# A Helical Minibinder on a Bacterial Inorganic Diphosphatase

The surface that the binder covered on this bacterial inorganic diphosphatase comprised a largely polar loop, the edge of a strand and a helix bearing both nonpolar and acidic side chains. All structures and outcomes described here were computed, and none was measured.

Target sequence: MDNKLLLAGVISISMLTSTAHAESLGNLAFSDTTPYTSAMTLKDDFTIAGDVDLMAMDAINSNGYANAIIEIPTGTSAKWEVSKEDPSAVYWEYKDGEPRVVNYLGYPGNYGAIPGTALPKELGGDGDPLDVIVLGQALPRGEVVDVRVIGVLKMLDDGEQDDKLVAVLTQDSPFAHIESMQQLDSEFPGVSQIVDTWFANYKGPDGGMEGLGFEDAESALAVLEAAAENFSAMQ

Starting binder, 73 residues: DDDDIDFEEFAELLRKAMADDGVSDEEAEEIIKKYEKAFKRLKKNLGKSPNGKLAARLLILQYRAYRRRRRAQ

The predicted pose of the binder on its target:
């Protein structure tokens, strides 16, 4: 007797929450309102594009700083990336037929790629650009910024090398004066540990990510050089 | 006994690359002036010696990427 009432109660609760939830998720799940660079325009809900081939830019500028393309702004969870088919565009990656979202805390910095780079196989790469995290407040998606490389987070992803450069803006950031991982750890205790912990765990307990610690700017710039040389050889 | 490269040694390497590309001596010296700040910045970022070789290689790599773009136009 009470099974019908309990089922009606569950159905009512599910219908109320499901209706409001479905409408809210349907509209929000297919729309990402994260700010994007004024150099691009929204082409559809999953694509911004401009007039510049992002990957044809230099890895390092004549001023001695590196370029970083911002794909995923600090604190956001939608996995956007530079399109291999049209590198003037940044698109929301699909996984299992849906726009990909990281099911964890938002990114602990601005995550993106170094243009003009491709990791060689002996460094665990498959020809993708070198990854970078730019510490600080959220930058617009698709923005290309000057950064100082201060180190590299050494990582394994299911046993494959998956290192991330660590960089800072050269101005307009609380980190702009930081020149080394040692200085970062001294002046901003815990920031590097937050980054390491985040990347080690964001795929869950069985995600296969392993942090191996940070190396200095010399090591990071040597990785940058190797990736830039490999990219140049592919042209 | 110094395996590192200072700015003058870097500048000579860059002059050779620019001469091979047909860059005039006047233009070459202007470009070299621009790279001096970058070389010093990279050496500071890389810490203590010997690290001038990495700084020089990075900037020569950047110069050659720039020249390839100019030749393609």
């Amino acid at each position: 007797m009470d099974n019908k009432l309990l089922l009606a109660g569950v159905i009512s609760i599910s219908m109320l929450t499901s209706t409001a939830h479905a409408e809210s998720l349907g509209n929000l799940a297919f729309s990402d309102t994260t700010p994007y660079t004024s150099a691009m325009t929204l082409k559809d809900d999953f694509t911004i594009a401009g007039d510049v081939d992002l990957m044809a830019m230099d890895a390092i500028n004549s001023n001695g700083y590196a370029n970083a393309i911002i794909e995923i702004p600090t604190g956001t969870s939608a996995k956007w990336e530079v399109s291999k088919e049209d590198p003037s565009a940044v698109y929301w990656e699909y996984k299992d037929g849906e726009p990909r979202v990281v099911n964890y805390l938002g990114y602990p910095g601005n995550y993106g790629a170094i243009p003009g780079t491709a990791l060689p196989k002996e460094l665990g790469g498959d020809g993708d650009p070198l990854d970078v995290i730019v510490l600080g407040q959220a930058l617009p998606r698709g923005e290309v910024v000057d950064v100082r490389v201060i180190g590299v987070l050494k990582m394994l992803d299911d046993g494959e090398q998956d290192d991330k450069l660590v960089a800072v803006l050269t101005q307009d950031s609380p980190f702009a004066h930081i020149e080394s991982m040692q200085q970062l750890d001294s002046e901003f205790p815990g920031v590097s540990q937050i980054v390491d912990t985040w990347f080690a765990n964001y795929k869950g307990p069985d995600g296969g990510m392993e942090g191996l610690g940070f190396e200095d700017a010399e090591s990071a710039l040597a990785v940058l050089e190797a990736a830039a040389e490999n990219f140049s050889a592919m042209q | 006994d110094d395996d590192d490269i200072d700015f003058e040694e870097f500048a000579e390497l860059l002059r050779k690359a620019m001469a091979d590309d047909g860059v005039s001596d006047e233009e070459a010296e202007e470009i070299i002036k621009k790279y001096e700040k970058a070389f010093k910045r990279l050496k500071k970022n890389l810490g203590k010696s010997p690290n001038g070789k990495l700084a020089a290689r990075l900037l020569i790599l950047q110069y050659r990427a720039y020249r390839r773009r100019r030749r393609a136009q």

The binder's second and third helices lay across the target's loop at Asp58–Tyr65 and its helix at Glu218–Ser232, with the second also reaching Arg148, Val149 and Glu179. Each round mutated the template, the best design so far, and was compared with it. Mutated residues always belong to the binder, and the partners named for them belong to the target.

## The nonpolar patch and its borders

Round 1 combined Tyr35Ile with Leu46Ala. The tyrosine had rested on target Ser62, and the leucine on Glu218 and Leu221. Evaluated for binding, the pair drew an unfavorable prediction. No reliable pose emerged, perhaps because both smaller side chains offered less packing surface.

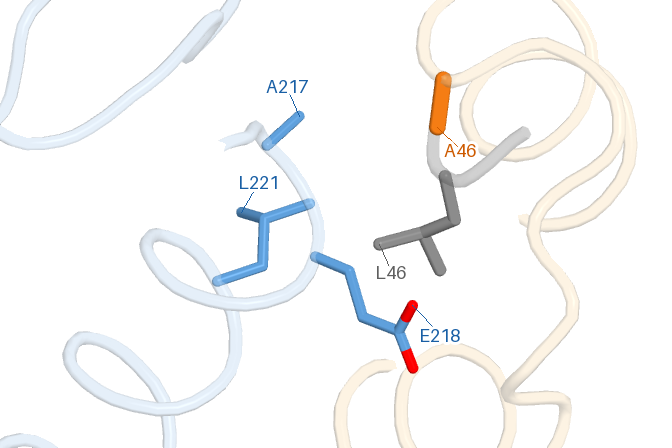
Leu46Ala overlaid on the template's pose near target Ala217, Glu218 and Leu221, with the old side chain gray, the new one orange and target residues blue. These views use one predicted model apiece and draw its polar contacts as dashes; the text goes by what most predictions agree on, which may be fewer bonds.

Round 2 introduced Leu58Asn, Leu59Gly and Arg68Lys. Leu58 had packed against target Ile60, Leu221 and Glu225, Leu59 had grazed Asn61, and Arg68 had hydrogen-bonded to Ser232. Predicted affinity went down, and the binder's placement became uncertain. An amide suits nonpolar neighbors poorly and glycine can loosen a helix, so either could have contributed.

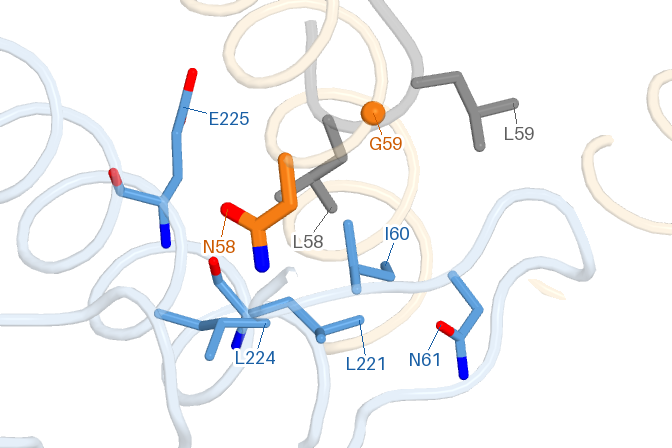
Leu58Asn and Leu59Gly overlaid on the template's pose near target Ile60, Asn61 and Leu221.

Round 3 made Asn45Arg, Asn51Glu and Tyr66Leu. Only Asn45 had held steady contacts, touching target Arg148 and hydrogen-bonding to the Val149 backbone. The computed effect on binding was unfavorable. The complex was poorly defined; repulsion between the new arginine and target Arg148 was one possible cause.

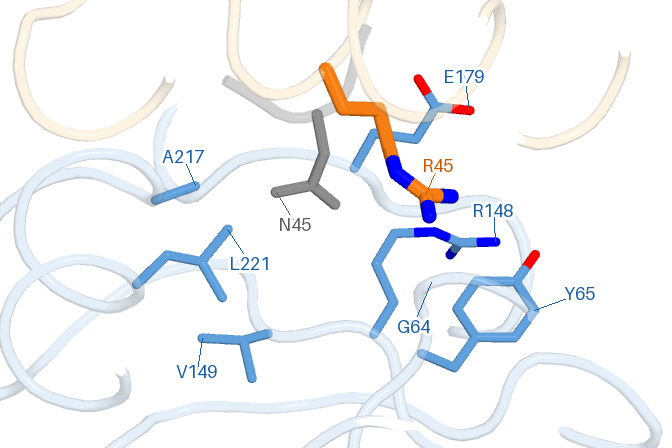
Asn45Arg overlaid on the template's pose near target Arg148, Val149 and Glu179.

Round 4 paired Leu58Lys with Leu61Ile, replacing the leucine on target Ile60 and Leu221 and the one on Ala228 and Glu229. The predicted verdict on binding was unfavorable. No trustworthy arrangement was found, possibly because lysine brought charge to a nonpolar patch.

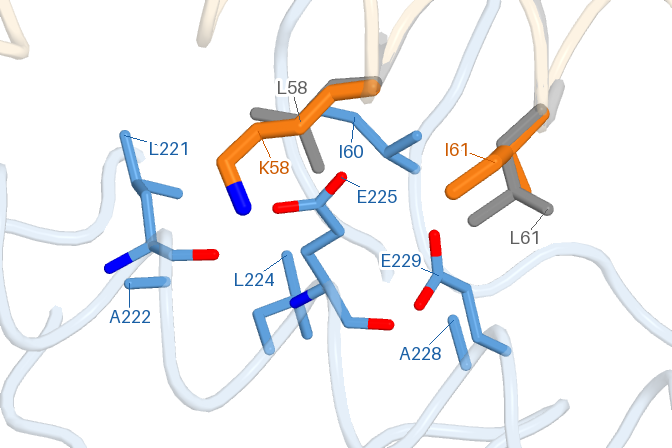
Leu58Lys and Leu61Ile overlaid on the template's pose near target Ile60, Leu221 and Ala228.

Round 5 brought Leu42Gln, Leu46Asp and Arg57Ser. Leu42 had covered target Ile60 and Gly64, Leu46 had met Glu218 and Leu221, and Arg57 had formed a salt bridge with Glu225. Modelled affinity fell, with no dependable pose. Losing two leucines and an ion pair while placing an acid near target Glu218 offered several plausible explanations. The starting design remained the template.

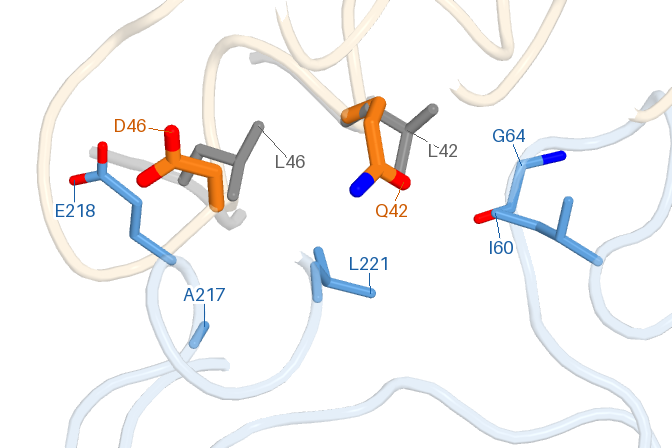
Leu42Gln and Leu46Asp overlaid on the template's pose near target Ile60, Glu218 and Leu221.

## The strand edge and the adjoining helix

Round 6 joined Asn45Gln to Tyr66Trp. Asn45 had engaged target Arg148 and Val149, whereas Tyr66 had no steady partner. The effect was predicted to be strongly favorable for binding, and the variant became the template.

Gln45 kept both contacts and also reached target Glu179, packing against it and hydrogen-bonding to its backbone. Binder Leu46 gained Ala217, although Lys44 lost its salt bridge to Glu179. Glutamine's extra methylene plausibly let it span two backbone sites. Trp66 made no steady contact, but the two mutations were never separated, so neither could be credited alone.

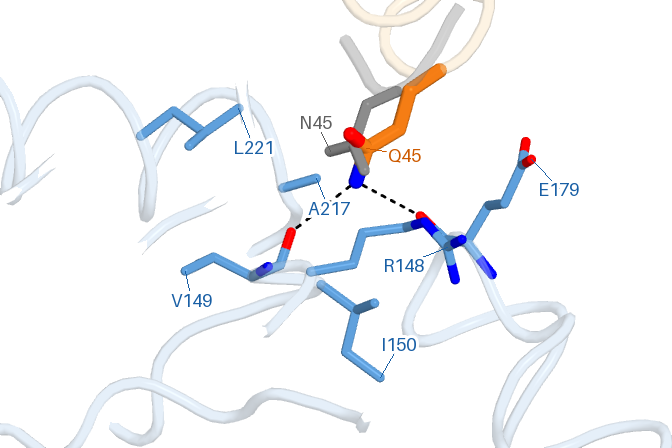
Asn45Gln beside target Arg148, Val149 and Glu179.

Round 7 tested Leu46Val alone, where leucine now touched target Ala217, Glu218 and Leu221. The computed call on binding was unfavorable. Valine retained only Glu218, and binder Gln45 traded its packing on Glu179 for Ala217. The shorter side chain apparently could not reach across the patch.

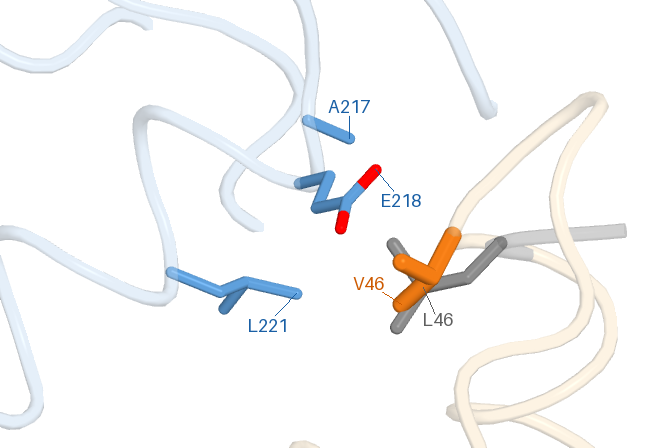
Leu46Val beside target Ala217, Glu218 and Leu221.

Round 8 made the single mutation Leu58Asp, at the leucine lying on target Ile60, Leu221 and Glu225. Predicted affinity dropped sharply, and no credible pose remained. A carboxylate there would probably have to shed water against nonpolar side chains while facing another acid.

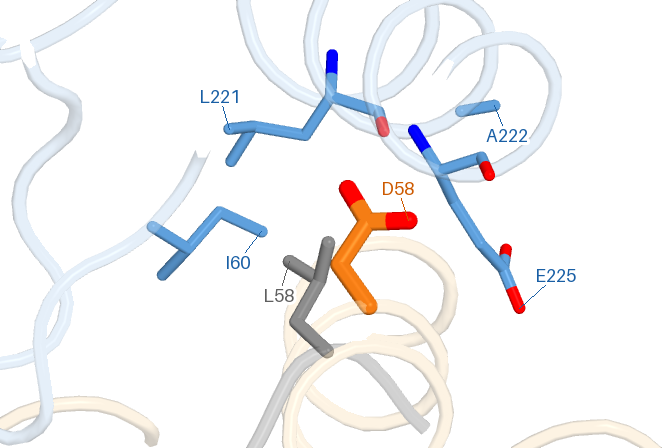
Leu58Asp overlaid on the template's pose near target Ile60, Leu221 and Glu225.

Round 9 combined Asn51Gly, Arg57Lys and Leu58Tyr. In this template Asn51 had touched target Glu218, Arg57 had packed and paired with Glu225, and Leu58 had occupied its usual patch. The modelled effect on binding was strongly unfavorable. Gly51 lost contact, and Lys57 kept only the salt bridge. Tyr58 left Glu225 but touched Ile60, Gly64, Leu221 and Leu224, so its wider reach did not ensure a better design.

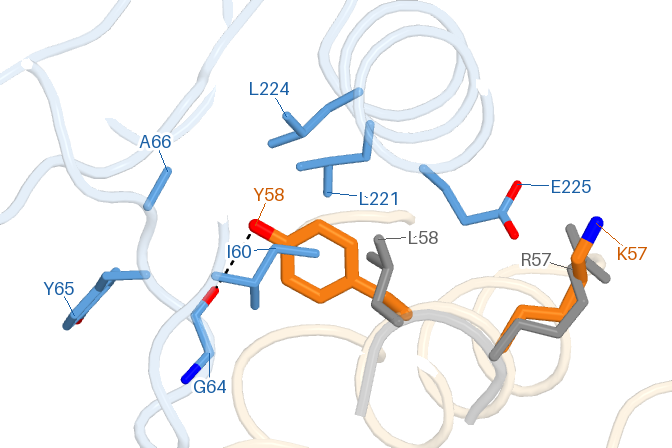
Leu58Tyr and Arg57Lys beside target Ile60, Leu221, Leu224 and Glu225.

Round 10 introduced Ala38Asn and Leu61Arg, whose predecessors had rested on target Asn63 and on Ala228 and Glu229, respectively. The prediction for binding was decidedly unfavorable, and the pose was unresolved. Larger polar side chains may have crowded these sites, despite the acids near position 61.

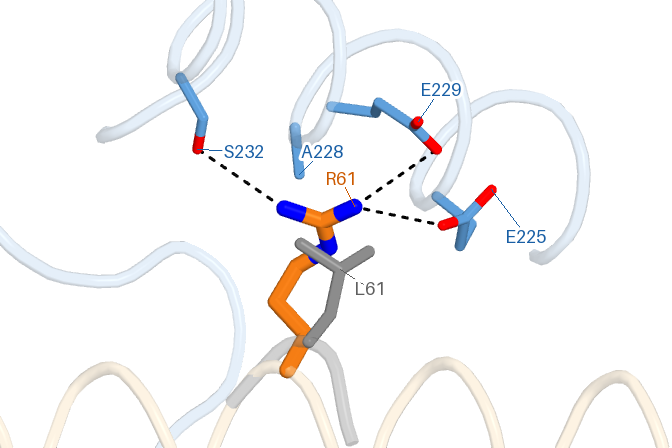
Leu61Arg beside target Glu225, Ala228 and Glu229.

## The polar margins

Round 11 made Lys34Glu, Arg41Asn and Asn51Ser. Lys34 had brushed target Ser62, and Asn51 had touched Glu218. Arg41 had hydrogen-bonded to the Asn63 and Gly64 backbones and packed on Tyr65, close to the like-charged Arg148. Computed affinity declined.

Glu34 still brushed Ser62, Ser51 hydrogen-bonded to Glu218, and Asn41 kept Asn63 and Tyr65. Binder Lys44 regained Glu179, but Gln45 lost it and Tyr35 left Ser62. These losses may have outweighed any relief of charge repulsion.

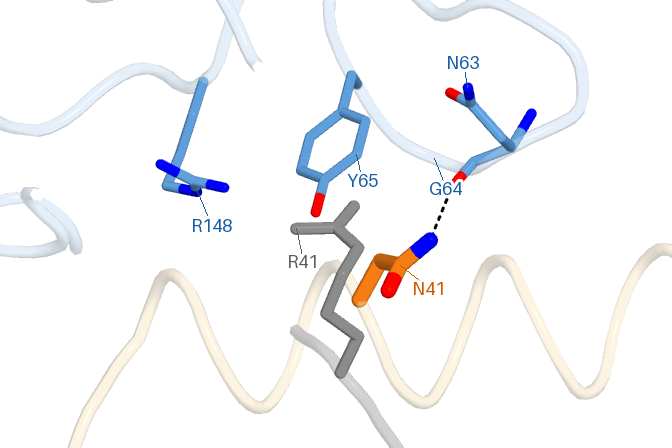
Arg41Asn beside target Asn63, Gly64, Tyr65 and Arg148.

Round 12 brought Gln45His, Leu54Lys and Arg57Lys. Gln45 had linked the target's Val149 and Glu179 backbones, Leu54 had covered Glu218 and Leu221, and Arg57 had paired with Glu225. The predicted effect on binding was strongly unfavorable. Lys54 formed a salt bridge with Glu218, and Lys57 with Glu225 and Glu229. However, Lys54 left Leu221 and His45 lacked the Glu179 hydrogen bond, suggesting that exposed ion pairs were poor compensation.

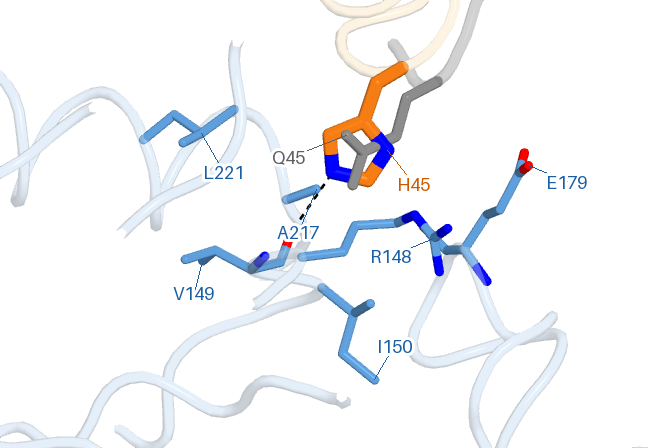
Gln45His beside target Arg148, Val149 and Glu179.

Round 13 tested Arg68Ala, at an arginine that by then only skimmed target Ser232. The computed call on binding was neutral, and the template was retained. Alanine had no steady partner, and binder Leu61 lost Ala228. This edge of the interface seemed to contribute little.

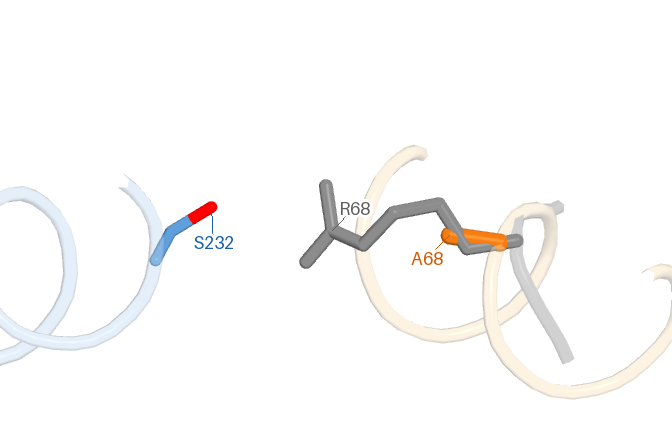
Arg68Ala near target Ser232.

Round 14 combined Arg41Gln, Leu42Val and Leu46Arg. Arg41 had held the target's Asn63–Tyr65 stretch, Leu42 had lightly touched Gly64 and Leu221, and Leu46 had covered Ala217, Glu218 and Leu221. Predicted affinity fell steeply, without a convincing pose. Disturbing the loop contacts and the nonpolar packing together was a likely cause.

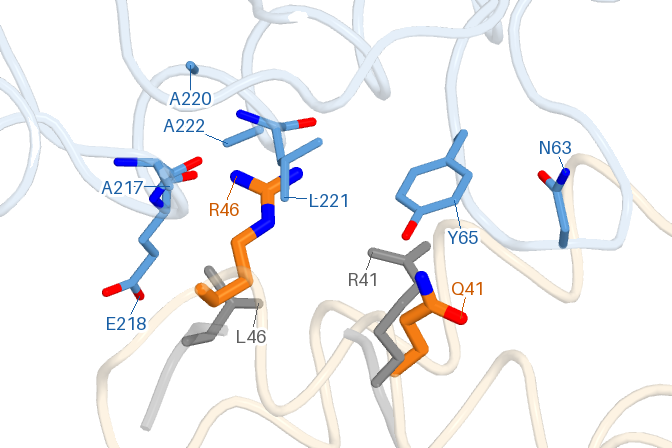
Leu46Arg and Arg41Gln overlaid on the template's pose near target Asn63, Tyr65, Glu218 and Leu221.

Round 15 introduced Arg41Asp, Arg57Met and Ala65Lys. The arginines had engaged the target loop and Glu225, respectively, and Ala65 had grazed target Asp58. The modelled effect on binding was strongly unfavorable, and placement was again uncertain. Aspartate cannot donate side-chain hydrogen bonds to backbone carbonyls, nor can methionine form a salt bridge, so both may have mattered.

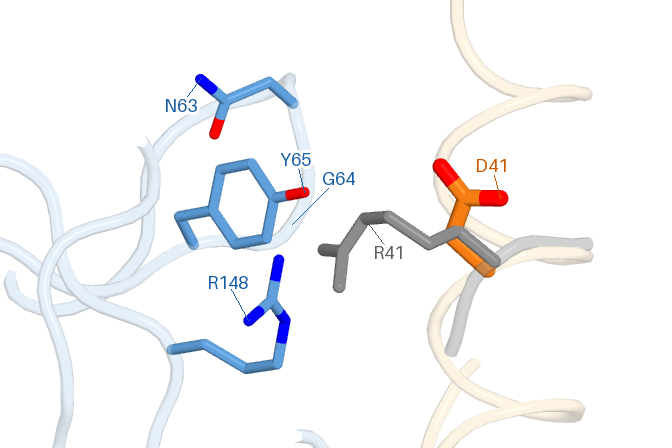
Arg41Asp beside target Asn63, Gly64, Tyr65 and Arg148.

## The loop from Asp58 to Tyr65

Round 16 made Gln62Ser, where the glutamine had lain against target Ile60, Asn61 and Ser62. The predicted call on binding was favorable, and this variant became the template. The new serine hydrogen-bonded to the backbone of target Ser62, while binder Ala65 settled on target Asp58. A smaller polar side chain probably let the helix approach the loop more closely.

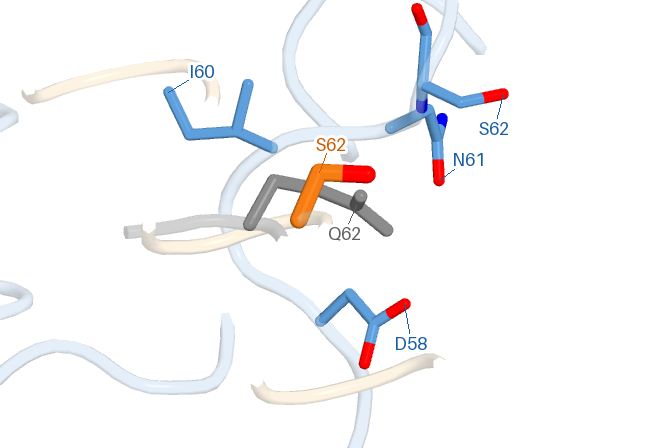
Gln62Ser beside target Asp58, Ile60, Asn61 and Ser62.

Round 17 tested Arg41Asn alone. The arginine had hydrogen-bonded to the target's Asn63 backbone and packed on Tyr65. Computed affinity dropped markedly. Asparagine kept Asn63 but lost Tyr65, and binder Gln45 exchanged its Val149 and Glu179 backbone bonds for one to Gly64. That rearrangement may explain the result, which came despite a restored salt bridge from binder Lys44 to Glu179.

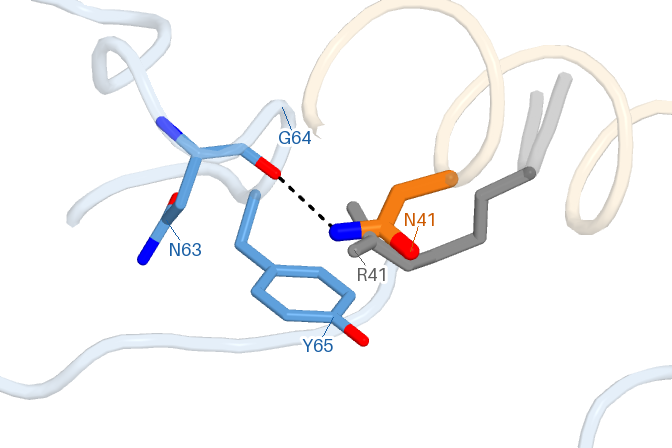
Arg41Asn beside target Asn63, Gly64 and Tyr65.

Round 18 combined Ala38Gly, Arg41Asn and Pro50Gly. Ala38 had touched target Asn63, Arg41 had held Asn63 and Tyr65, and Pro50, in a binder loop, had no steady partner. The predicted effect on binding was favorable, and all three mutations were kept.

Gly38 formed a backbone-to-backbone hydrogen bond with target Ser62, and Gly50 remained without a steady contact. Asn41 bonded to Asn63 and now both packed on and hydrogen-bonded to Tyr65, while Gln45 kept its backbone bonds. Because Arg41Asn alone had fared much worse, the gain evidently required one or both glycines. Removing the methyl at position 38 perhaps brought the loop within asparagine's reach.

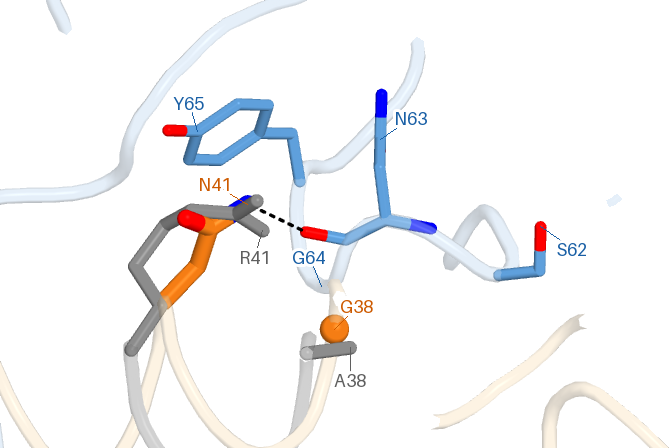
Arg41Asn and Ala38Gly beside target Ser62, Asn63, Gly64 and Tyr65.

## The interface as a whole

The best design came from round 18 and carried Ala38Gly, Arg41Asn, Asn45Gln, Pro50Gly, Gln62Ser and Tyr66Trp. It was predicted to bind far better than the start, with a confidently modelled interface.

Final binder: DDDDIDFEEFAELLRKAMADDGVSDEEAEEIIKKYEKGFKNLKKQLGKSGNGKLAARLLILSYRAWRRRRRAQ

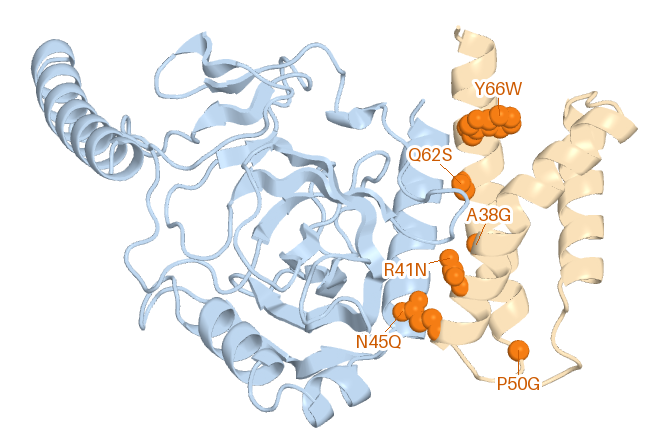
The final complex, with the target pale blue, the binder pale orange and side chains differing from the start as orange spheres.

The predictions favored leucine at binder positions 46 and 58, covering target Leu221 and Ile60, with the best design also retaining Leu42, Leu54, Leu61 and the Arg57 salt bridge to target Glu225. They favored Gln45, introduced alongside Trp66, for spanning the target's Val149 and Glu179 backbones. Against the target loop they preferred a small serine at binder position 62 and accepted Asn41 only in the company of Gly38 and Gly50. Binder Arg68 appeared dispensable. The changes to avoid, on these predictions, were shortening Leu46, placing charge at position 58, shortening Arg41 in isolation and trading nonpolar packing for exposed salt bridges.